Interviewer: The target is a phosphoglycolate phosphatase from Bacillota: MRKGCLFDLDGTLVNSLTDLALSTNEVLRNHQLPQHDISKYNHFVGNGIQKLMERALGQEHLDILDECLREFQVVYARRYLDHTQPYEGIMELIETLYDQGIKLSVVTNKPHDMAIQIVEHLFPNRFVSILGQQDAYPIKPNPESVHFALMAMKLSRQDCYFIGDSDVDIETGYRADMKTIGVSWGFRGRLELEEAGADYVVDEAMEIWRIINENWGE

The starting design is a 68-residue minibinder: MTKVYVKRKGDVAELIAKNEDDGKEMRFYIRDLSPEELLEAAKAMYEYLDGETGKFTFDEDNKTIKVN

Predicted complex (target, then binder):
């Protein structure tokens, strides 16, 4: 019986925090606005670029949001791989899952074209499908994009796990009627994932393989 | 009327569905699917954007997918 994994990207597969923060801070600096410590961006990221920029600008500067969003896209296009790397253990996990015939997809609130560039650069030839943010469907926690990922994998929701680092991901999995695995190493942490009701919470990437392998026949 | 275009590069296909009446567009990045599986994906995208169902066929050159 074949199994599938649907992964969030930022905070789950790749640590993109520094590149997102430096790109946003460059935009803020060009407008002579206060920049933020990189660590503060853990609370800004996860709900799409528009929300990231809204949070970074603050209420009093939302009048320049659209301009800043356009600038962010230009800045981030040249910065996106400066510091972005897989988390510890992720390369081993992806290779193990692939070698075991487990189908892999990415479902992310990151813009669609950027998600493709990152995934194919860091994990070439491993993922069956990639669905990023685009106007055709709402962002997570709406599960619409999950349905397309399942179709591409040719698997039922009962044979798949939704894997992410935030309550948005856990909610997405539950709305899609899927098992969920929260990863504690990302942007939000174990407590948020447990409070969101994740079916499993793991601290190391290879625990994901152990969960799937122990439940293979079920 | 919705059209679905296929751009292939090696084992990767990008499906692009576009509703010509309202300009809505959906993109789907897929790897390692057979032509039959790509047709099924295109059908799902068409139905999602247009709300209609129908018989789907490949263009003779396999570059577009049509609803009859």
């Amino acid at each position: 019986m074949r199994k599938g994994c649907l992964f969030d990207l930022d905070g789950t597969l790749v640590n993109s925090l520094t590149d997102l923060a430096l790109s946003t801070n460059e935009v803020l600096r060009n407008h002579q606005l206060p920049q933020h410590d990189i660590s503060k961006y853990n609370h800004f990221v996860g709900n799409g670029i528009q929300k990231l920029m809204e949070r970074a600008l603050g209420q009093e500067h939302l009048d320049i949001l659209d301009e800043c969003l356009r600038e962010f896209q230009v800045v981030y296009a040249r910065r996106y791989l400066d510091h972005t790397q897989p988390y510890e253990g992720i390369m081993e996990l992806i290779e193990t899952l692939y070698d075991q015939g487990i189908k892999l997809s990415v479902v992310t609130n990151k813009p669609h074209d950027m998600a493709i560039q990152i995934v194919e650069h860091l994990f070439p030839n491993r993922f069956v499908s990639i669905l990023g943010q685009q106007d055709a469907y709402p962002i997570k926690p709406n599960p619409e994009s999950v349905h397309f990922a399942l179709m591409a994998m040719k698997l039922s929701r009962q044979d798949c796990y939704f894997i992410g680092d935030s309550d948005v991901d856990i909610e997405t999995g539950y709305r899609a009627d899927m098992k969920t695995i929260g990863v504690s190493w990302g942007f939000r942490g174990r407590l948020e994932l447990e409070e969101a009701g994740a079916d499993y919470v793991v601290d190391e990437a290879m625990e994901i393989w152990r969960i799937i392998n122990e439940n293979w026949g079920e | 009327m919705t059209k679905v275009y296929v751009k292939r590069k090696g084992d990767v296909a990008e499906l692009i569905a576009k509703n010509e009446d309202d300009g809505k567009e959906m993109r789907f990045y897929i790897r390692d699917l057979s032509p039959e599986e790509l047709l099924e994906a295109a059908k799902a995208m068409y139905e999602y954007l247009d709300g209609e169902t129908g018989k789907f066929t490949f263009d003779e050159d396999n570059k577009t997918i049509k609803v009859n």

Where do they meet?

Designer: The binder's third strand pairs with the target's backbone at Val128 and Ile130, and its helix lies against the target's Phe148, Met151 and Lys154. Here, residues numbered above 100 are always the target's, and the rest are the binder's. Every structure and outcome is a computed prediction, with no affinity measured.

Interviewer: Each round is compared with the working design, the best so far. What comes of E25Q, Y29F, R31K and E37Q?

Designer: Together they are predicted to impair binding severely. On the strand, Phe29 lacks the tyrosine's hydrogen bond to the target's Glu120, and Lys31 loses the arginine's salt bridge to it. In the helix, Gln37 gives up a bridge to Lys154, though Glu40 takes that over. Position 25 stays peripheral. Leaving Glu120 without partners may be the cost, but no edit is isolated.

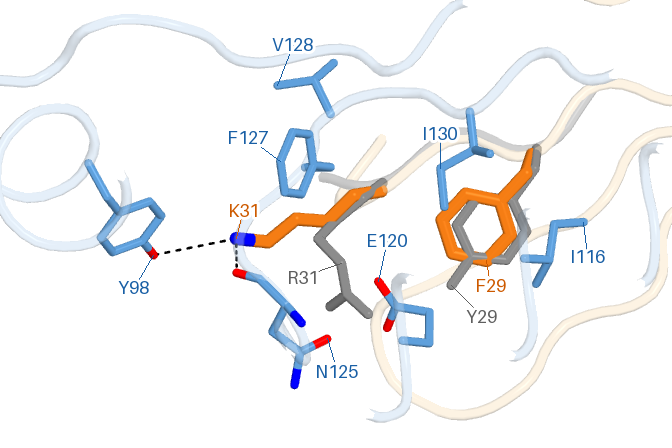
Y29F and R31K, with old side chains gray, new ones orange, and target residues including Glu120 and Asn125 blue. Throughout, dashed lines are the polar contacts of just the one model drawn; the text counts only contacts that most of the models share.

Interviewer: And Y48E, in the helix?

Designer: That is predicted to impair binding. Tyr48 rests against the target's Glu144 and Phe148 and hydrogen-bonds to the Ala136 backbone. Glutamate still touches Phe148, but loses that bond and puts a negative charge near Glu144, where repulsion is a likely penalty.

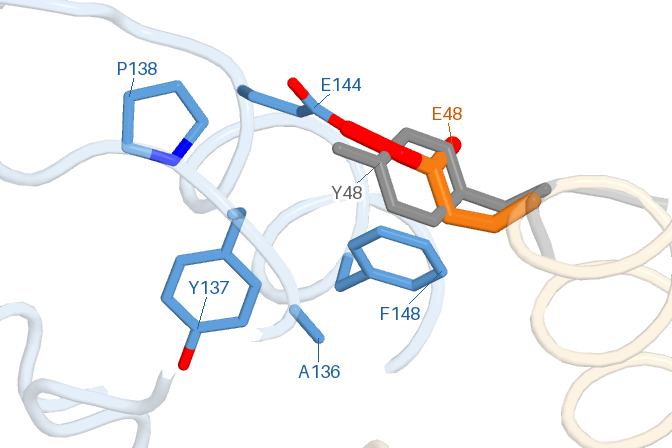
Y48E with the target's Ala136, Glu144 and Phe148.

Interviewer: What about R31A?

Designer: It too is predicted to impair binding. Alanine keeps the backbone pairing with the target's Val128, but cannot reach Glu120 for the salt bridge or Asn125 for the hydrogen bond. That suggests the arginine side chain contributes beyond the strand pairing.

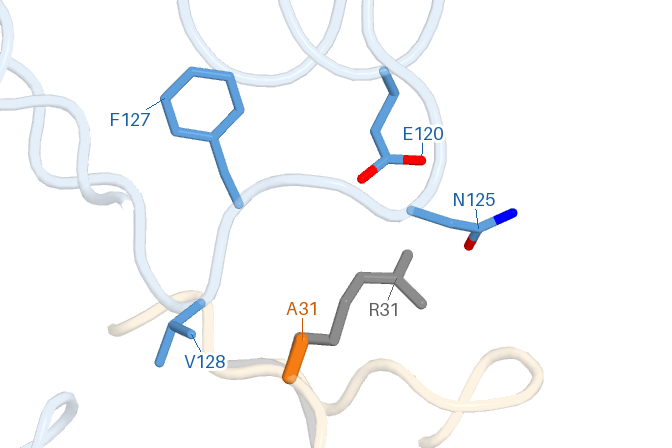
R31A with the target's Glu120, Asn125 and Val128.

Interviewer: How do L33Q and A41L fare?

Designer: The pair is predicted to improve binding and joins the working design. Leu33, in a loop, only grazed the target's Ala152, whereas glutamine hydrogen-bonds to its backbone. In the helix, Leu41 reaches across Met151 and Ala152, which alanine hardly did. Phe28 loses those same neighbors, and Tyr29 its bond to Glu120. Either edit, or both, could supply the gain.

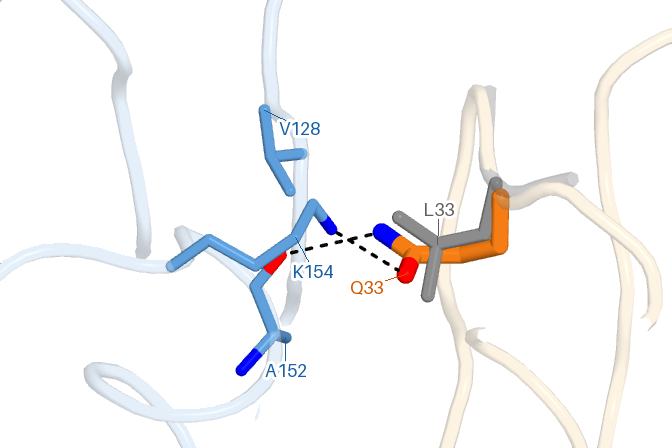
L33Q with the target's Val128, Ala152 and Lys154.

Interviewer: What does R27K do?

Designer: It is predicted to leave binding about the same, so Arg27 stays. Lysine likewise lies against the target's His112, forms the salt bridge with Asp113 and keeps the backbone hydrogen bond to Gln134. Either long, positive side chain seems to serve.

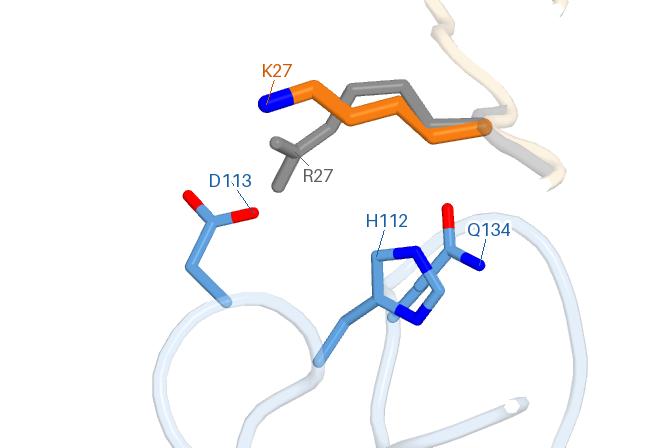
R27K with the target's His112, Asp113 and Gln134.

Interviewer: And R31I?

Designer: This edit is predicted to impair binding sharply. Isoleucine fits against the target's Asn125, Phe127 and Val128 and preserves the strand pairing, but has no polar group for Glu120 or Asn125. Nonpolar contact apparently cannot replace those bonds.

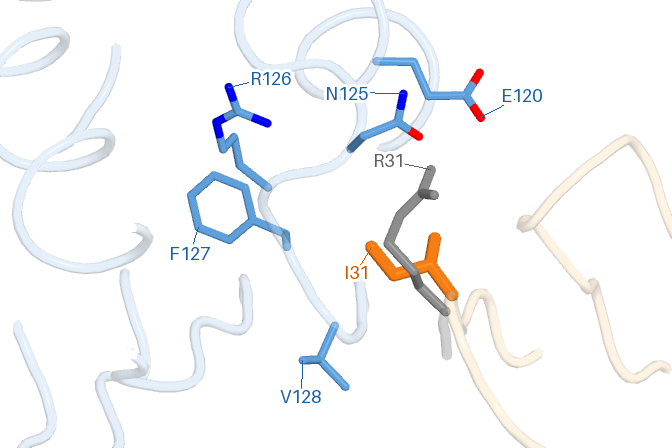
R31I with the target's Glu120, Asn125, Phe127 and Val128.

Interviewer: How about E37D, in the helix?

Designer: Predicted binding is essentially unchanged, and Glu37 remains. Both acids sit against the target's Lys154. Aspartate forms a salt bridge that glutamate lacks in this model, yet it brings no clear benefit.

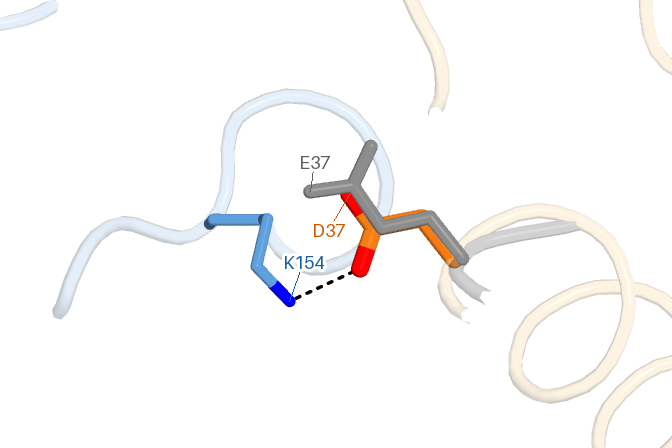
E37D with the target's Lys154.

Interviewer: What happens with R31V?

Designer: Valine is predicted to impair binding greatly. It keeps contact and backbone pairing with the target's Val128, but loses Glu120 and Asn125. Tyr29 regains its bond to Glu120 without rescuing the design. Alanine, isoleucine and valine all lack arginine's charged tip, which is probably their shared problem.

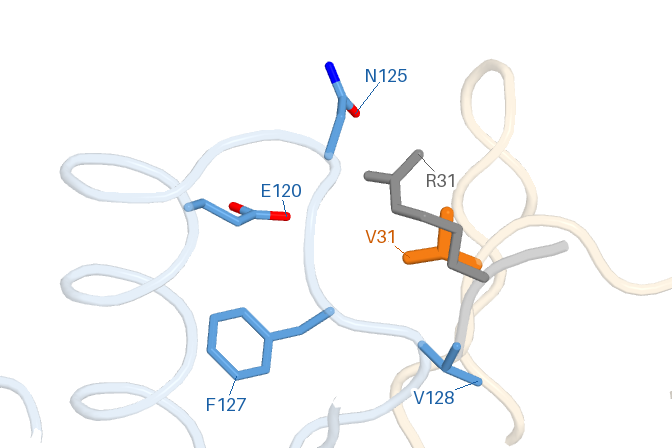
R31V with the target's Glu120, Asn125 and Val128.

Interviewer: Take M26H, F28Y, Q33F and M45I.

Designer: That set is predicted to impair binding heavily. On the strand, His26 loses methionine's contact with the target's Phe148, while Tyr28 adds a hydrogen bond to Tyr137. Phe33 trades the bond to the Ala152 backbone for simple contact, and Ile45 moves against Phe148. More polar side chains may suit this hydrophobic patch poorly, though the blame cannot be assigned.

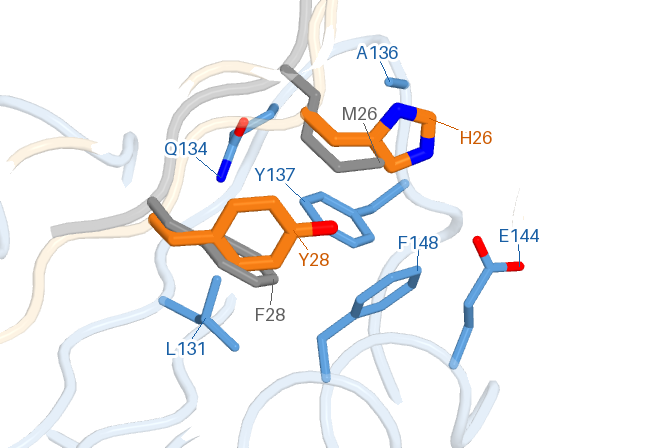
M26H and F28Y with the target's Leu131, Tyr137 and Phe148.

Interviewer: And E25K, R27F, F28A and E40R?

Designer: They are predicted to impair binding drastically, and the variant has no reliable placement on the target, so its contacts are unknown. Previously, Arg27 bridged to the target's Asp113 and Phe28 covered Leu131 and Phe148, while Glu25 and Glu40 were marginal. Removing both that charge and that ring is a plausible cause.

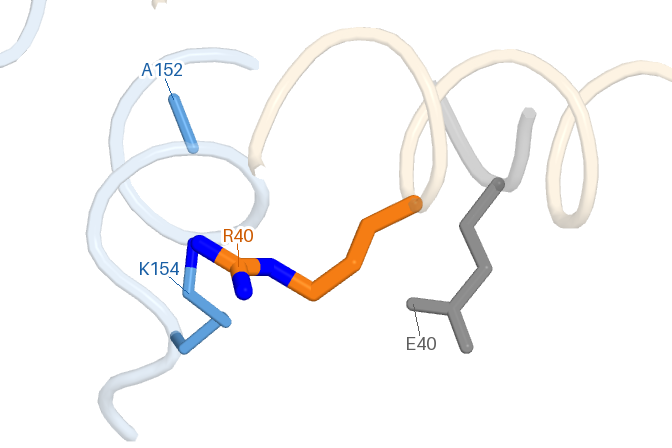
E40R with the target's Ala152 and Lys154, the variant laid onto the earlier design's pose.

Interviewer: What of I30F, Q33L, Y48R and E60F?

Designer: Again, the combination is predicted to impair binding severely. Phe30 loses isoleucine's contact with the target's Ser129, and neighboring Tyr29 loses its backbone pairing with Ile130. Leu33 cannot hydrogen-bond to Ala152. Arg48 gains a salt bridge with Glu144, and loop position 60 stays clear of the target. A bulky ring disturbing the strand is one possible reading.

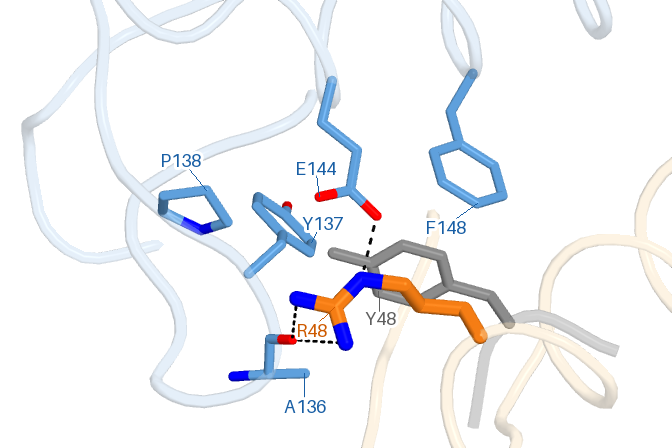
Y48R with the target's Tyr137, Glu144 and Phe148.

Interviewer: How does Y29H compare?

Designer: It is predicted to make little difference to binding, so tyrosine stays. Histidine keeps the contacts with the target's Ile116 and Ile130 and the strand pairing, and hydrogen-bonds to Glu120 where tyrosine now just leans on it. A smaller ring appears adequate.

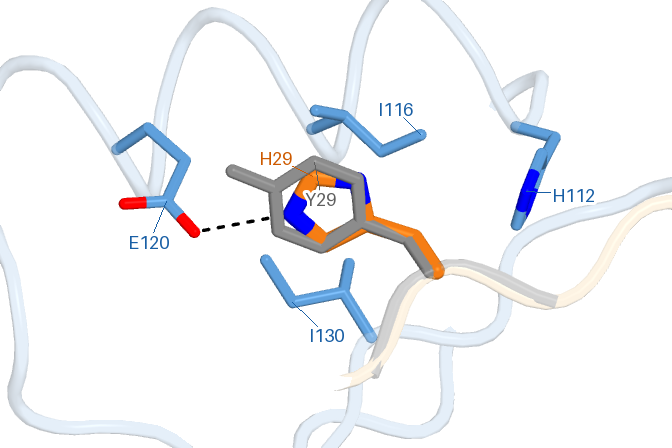
Y29H with the target's Ile116, Glu120 and Ile130.

Interviewer: Then K24I, R27K, F28L and Y29F, all on the third strand?

Designer: These are predicted to improve binding, and all enter the working design. Ile24 settles against the target's Ala136, where lysine had no lasting contact. Lys27, Leu28 and Phe29 preserve their predecessors' contacts, and Arg31 adds a hydrogen bond to the Phe127 backbone. The new nonpolar contact may help, but the credit belongs to the group. Evidently position 29 can do without its hydroxyl here.

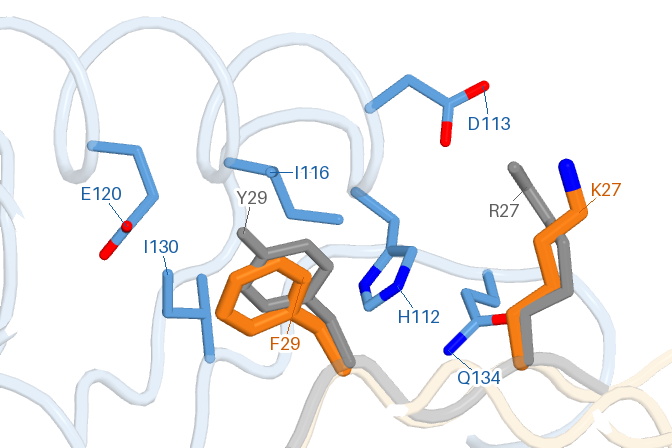
Y29F and R27K with the target's His112, Asp113, Ile116, Glu120 and Ile130.

Interviewer: What about L28F with Y48K?

Designer: Binding is predicted to hold about level, and neither is kept. Phe28 extends leucine's contacts to the target's Ser129 and Ala152. Lys48 retains tyrosine's contacts and adds a salt bridge with Glu144. More contacts need not mean a better design.

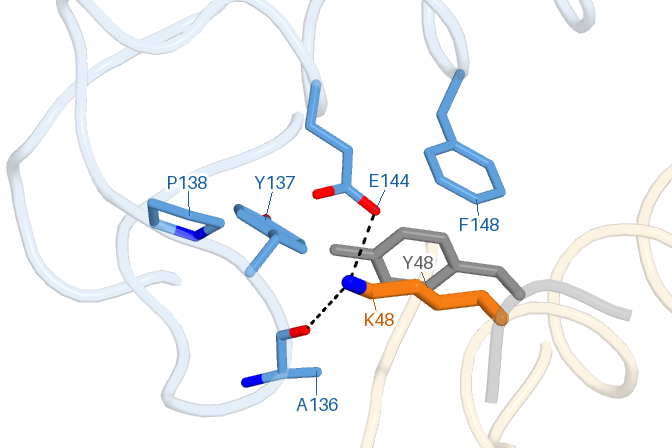
Y48K with the target's Tyr137, Glu144 and Phe148.

Interviewer: And L28T, F29M, R31E and Y48L?

Designer: They are predicted to impair binding by a wide margin. Thr28 loses leucine's hold on the target's Leu131 and Phe148, Met29 leaves Ile116, and the backbone pairing at both 29 and 31 disappears. Glu31 replaces the partner of Glu120 with a like charge, and Leu48 loses Tyr137 and Glu144. The strand seems to come loose, perhaps for several reasons at once.

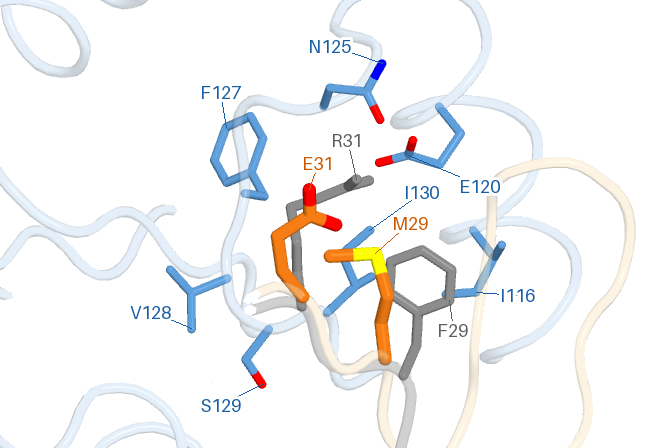
F29M and R31E with the target's Ile116, Glu120, Val128 and Ile130.

Interviewer: What does I30V do?

Designer: It is predicted to improve binding, and Val30 goes into the working design. Both side chains only brush the target's Val128, Ser129 and Ala152, so direct contacts don't explain the gain. Elsewhere, Gln33 closes on Ala152 as Leu41 leaves it, and Tyr48 shifts its hydrogen bond from Ala136 to Glu144. The smaller residue may let the binder settle differently.

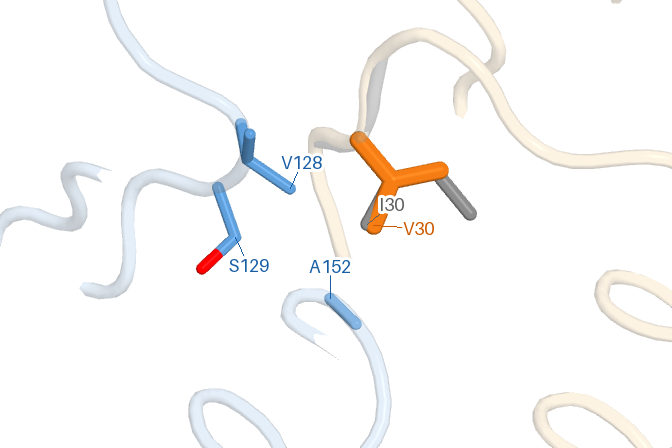
I30V with the target's Val128, Ser129 and Ala152.

Interviewer: And E37D on this background?

Designer: No appreciable change in binding is predicted, so Glu37 is retained. This time both acids form the salt bridge with the target's Lys154, whose flexible side chain can presumably meet either length.

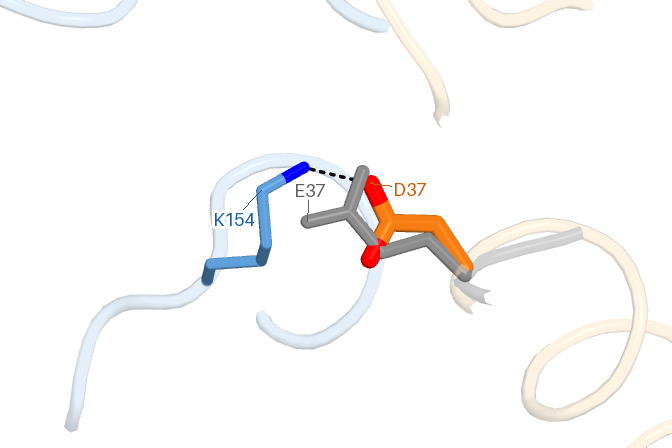
E37D with the target's Lys154.

Interviewer: How about K3R and Y48V?

Designer: Predicted binding stays much the same, and the working design stands. Position 3, on the first strand, makes no steady contact either way. Val48 keeps the target's Phe148 but loses Tyr137 and Glu144, while Ala44 gains contact with Phe148. The ring seems dispensable, which points to charge as glutamate's earlier problem.

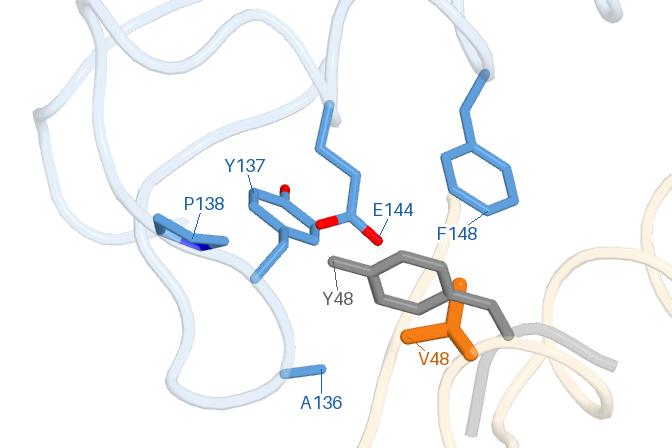
Y48V with the target's Tyr137, Glu144 and Phe148.

Interviewer: Which design comes out best overall?

Designer: The one carrying K24I, R27K, F28L, Y29F, I30V, L33Q and A41L. Its interface is confidently modelled, and it is predicted to bind far better than the start: MTKVYVKRKGDVAELIAKNEDDGIEMKLFVRDQSPEELLELAKAMYEYLDGETGKFTFDEDNKTIKVN

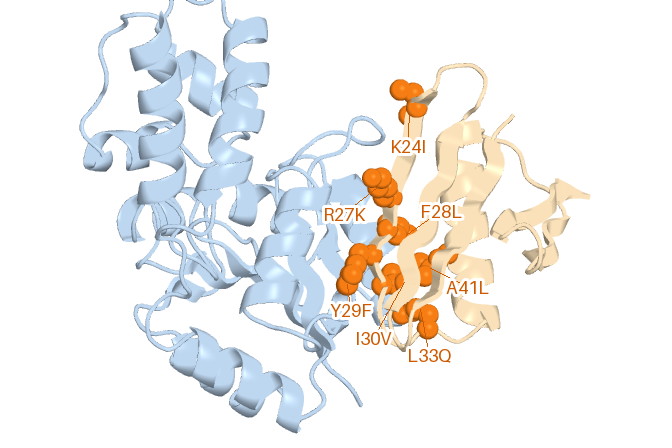
The final complex, with the target pale blue, the binder pale orange, and side chains that differ from the start as orange spheres.

Interviewer: So what does this target want from a binder?

Designer: The predictions favor an edge strand whose positions 29 and 31 pair with the backbone of the target's Ile130 and Val128. The clearest side-chain preference is arginine at 31, reaching Glu120 and Asn125. Position 27 suits lysine or arginine beside Asp113, and 29 suits a ring against Ile116. Nonpolar residues at 24, 26 and 28 cover the patch formed by Leu131, Ala136, Tyr137 and Phe148, and valine is preferred to isoleucine at 30.

Beyond the strand, they favor Gln33 and Leu41 as a pair near the target's Met151 and Ala152, and accept either acid at 37 beside Lys154. Position 48 tolerates varied side chains against Phe148. Avoid glutamate there, and avoid nonpolar replacements for Arg31. Small or polar residues at 28 and a bulky ring at 30 are also suspect, though they appear only alongside other edits.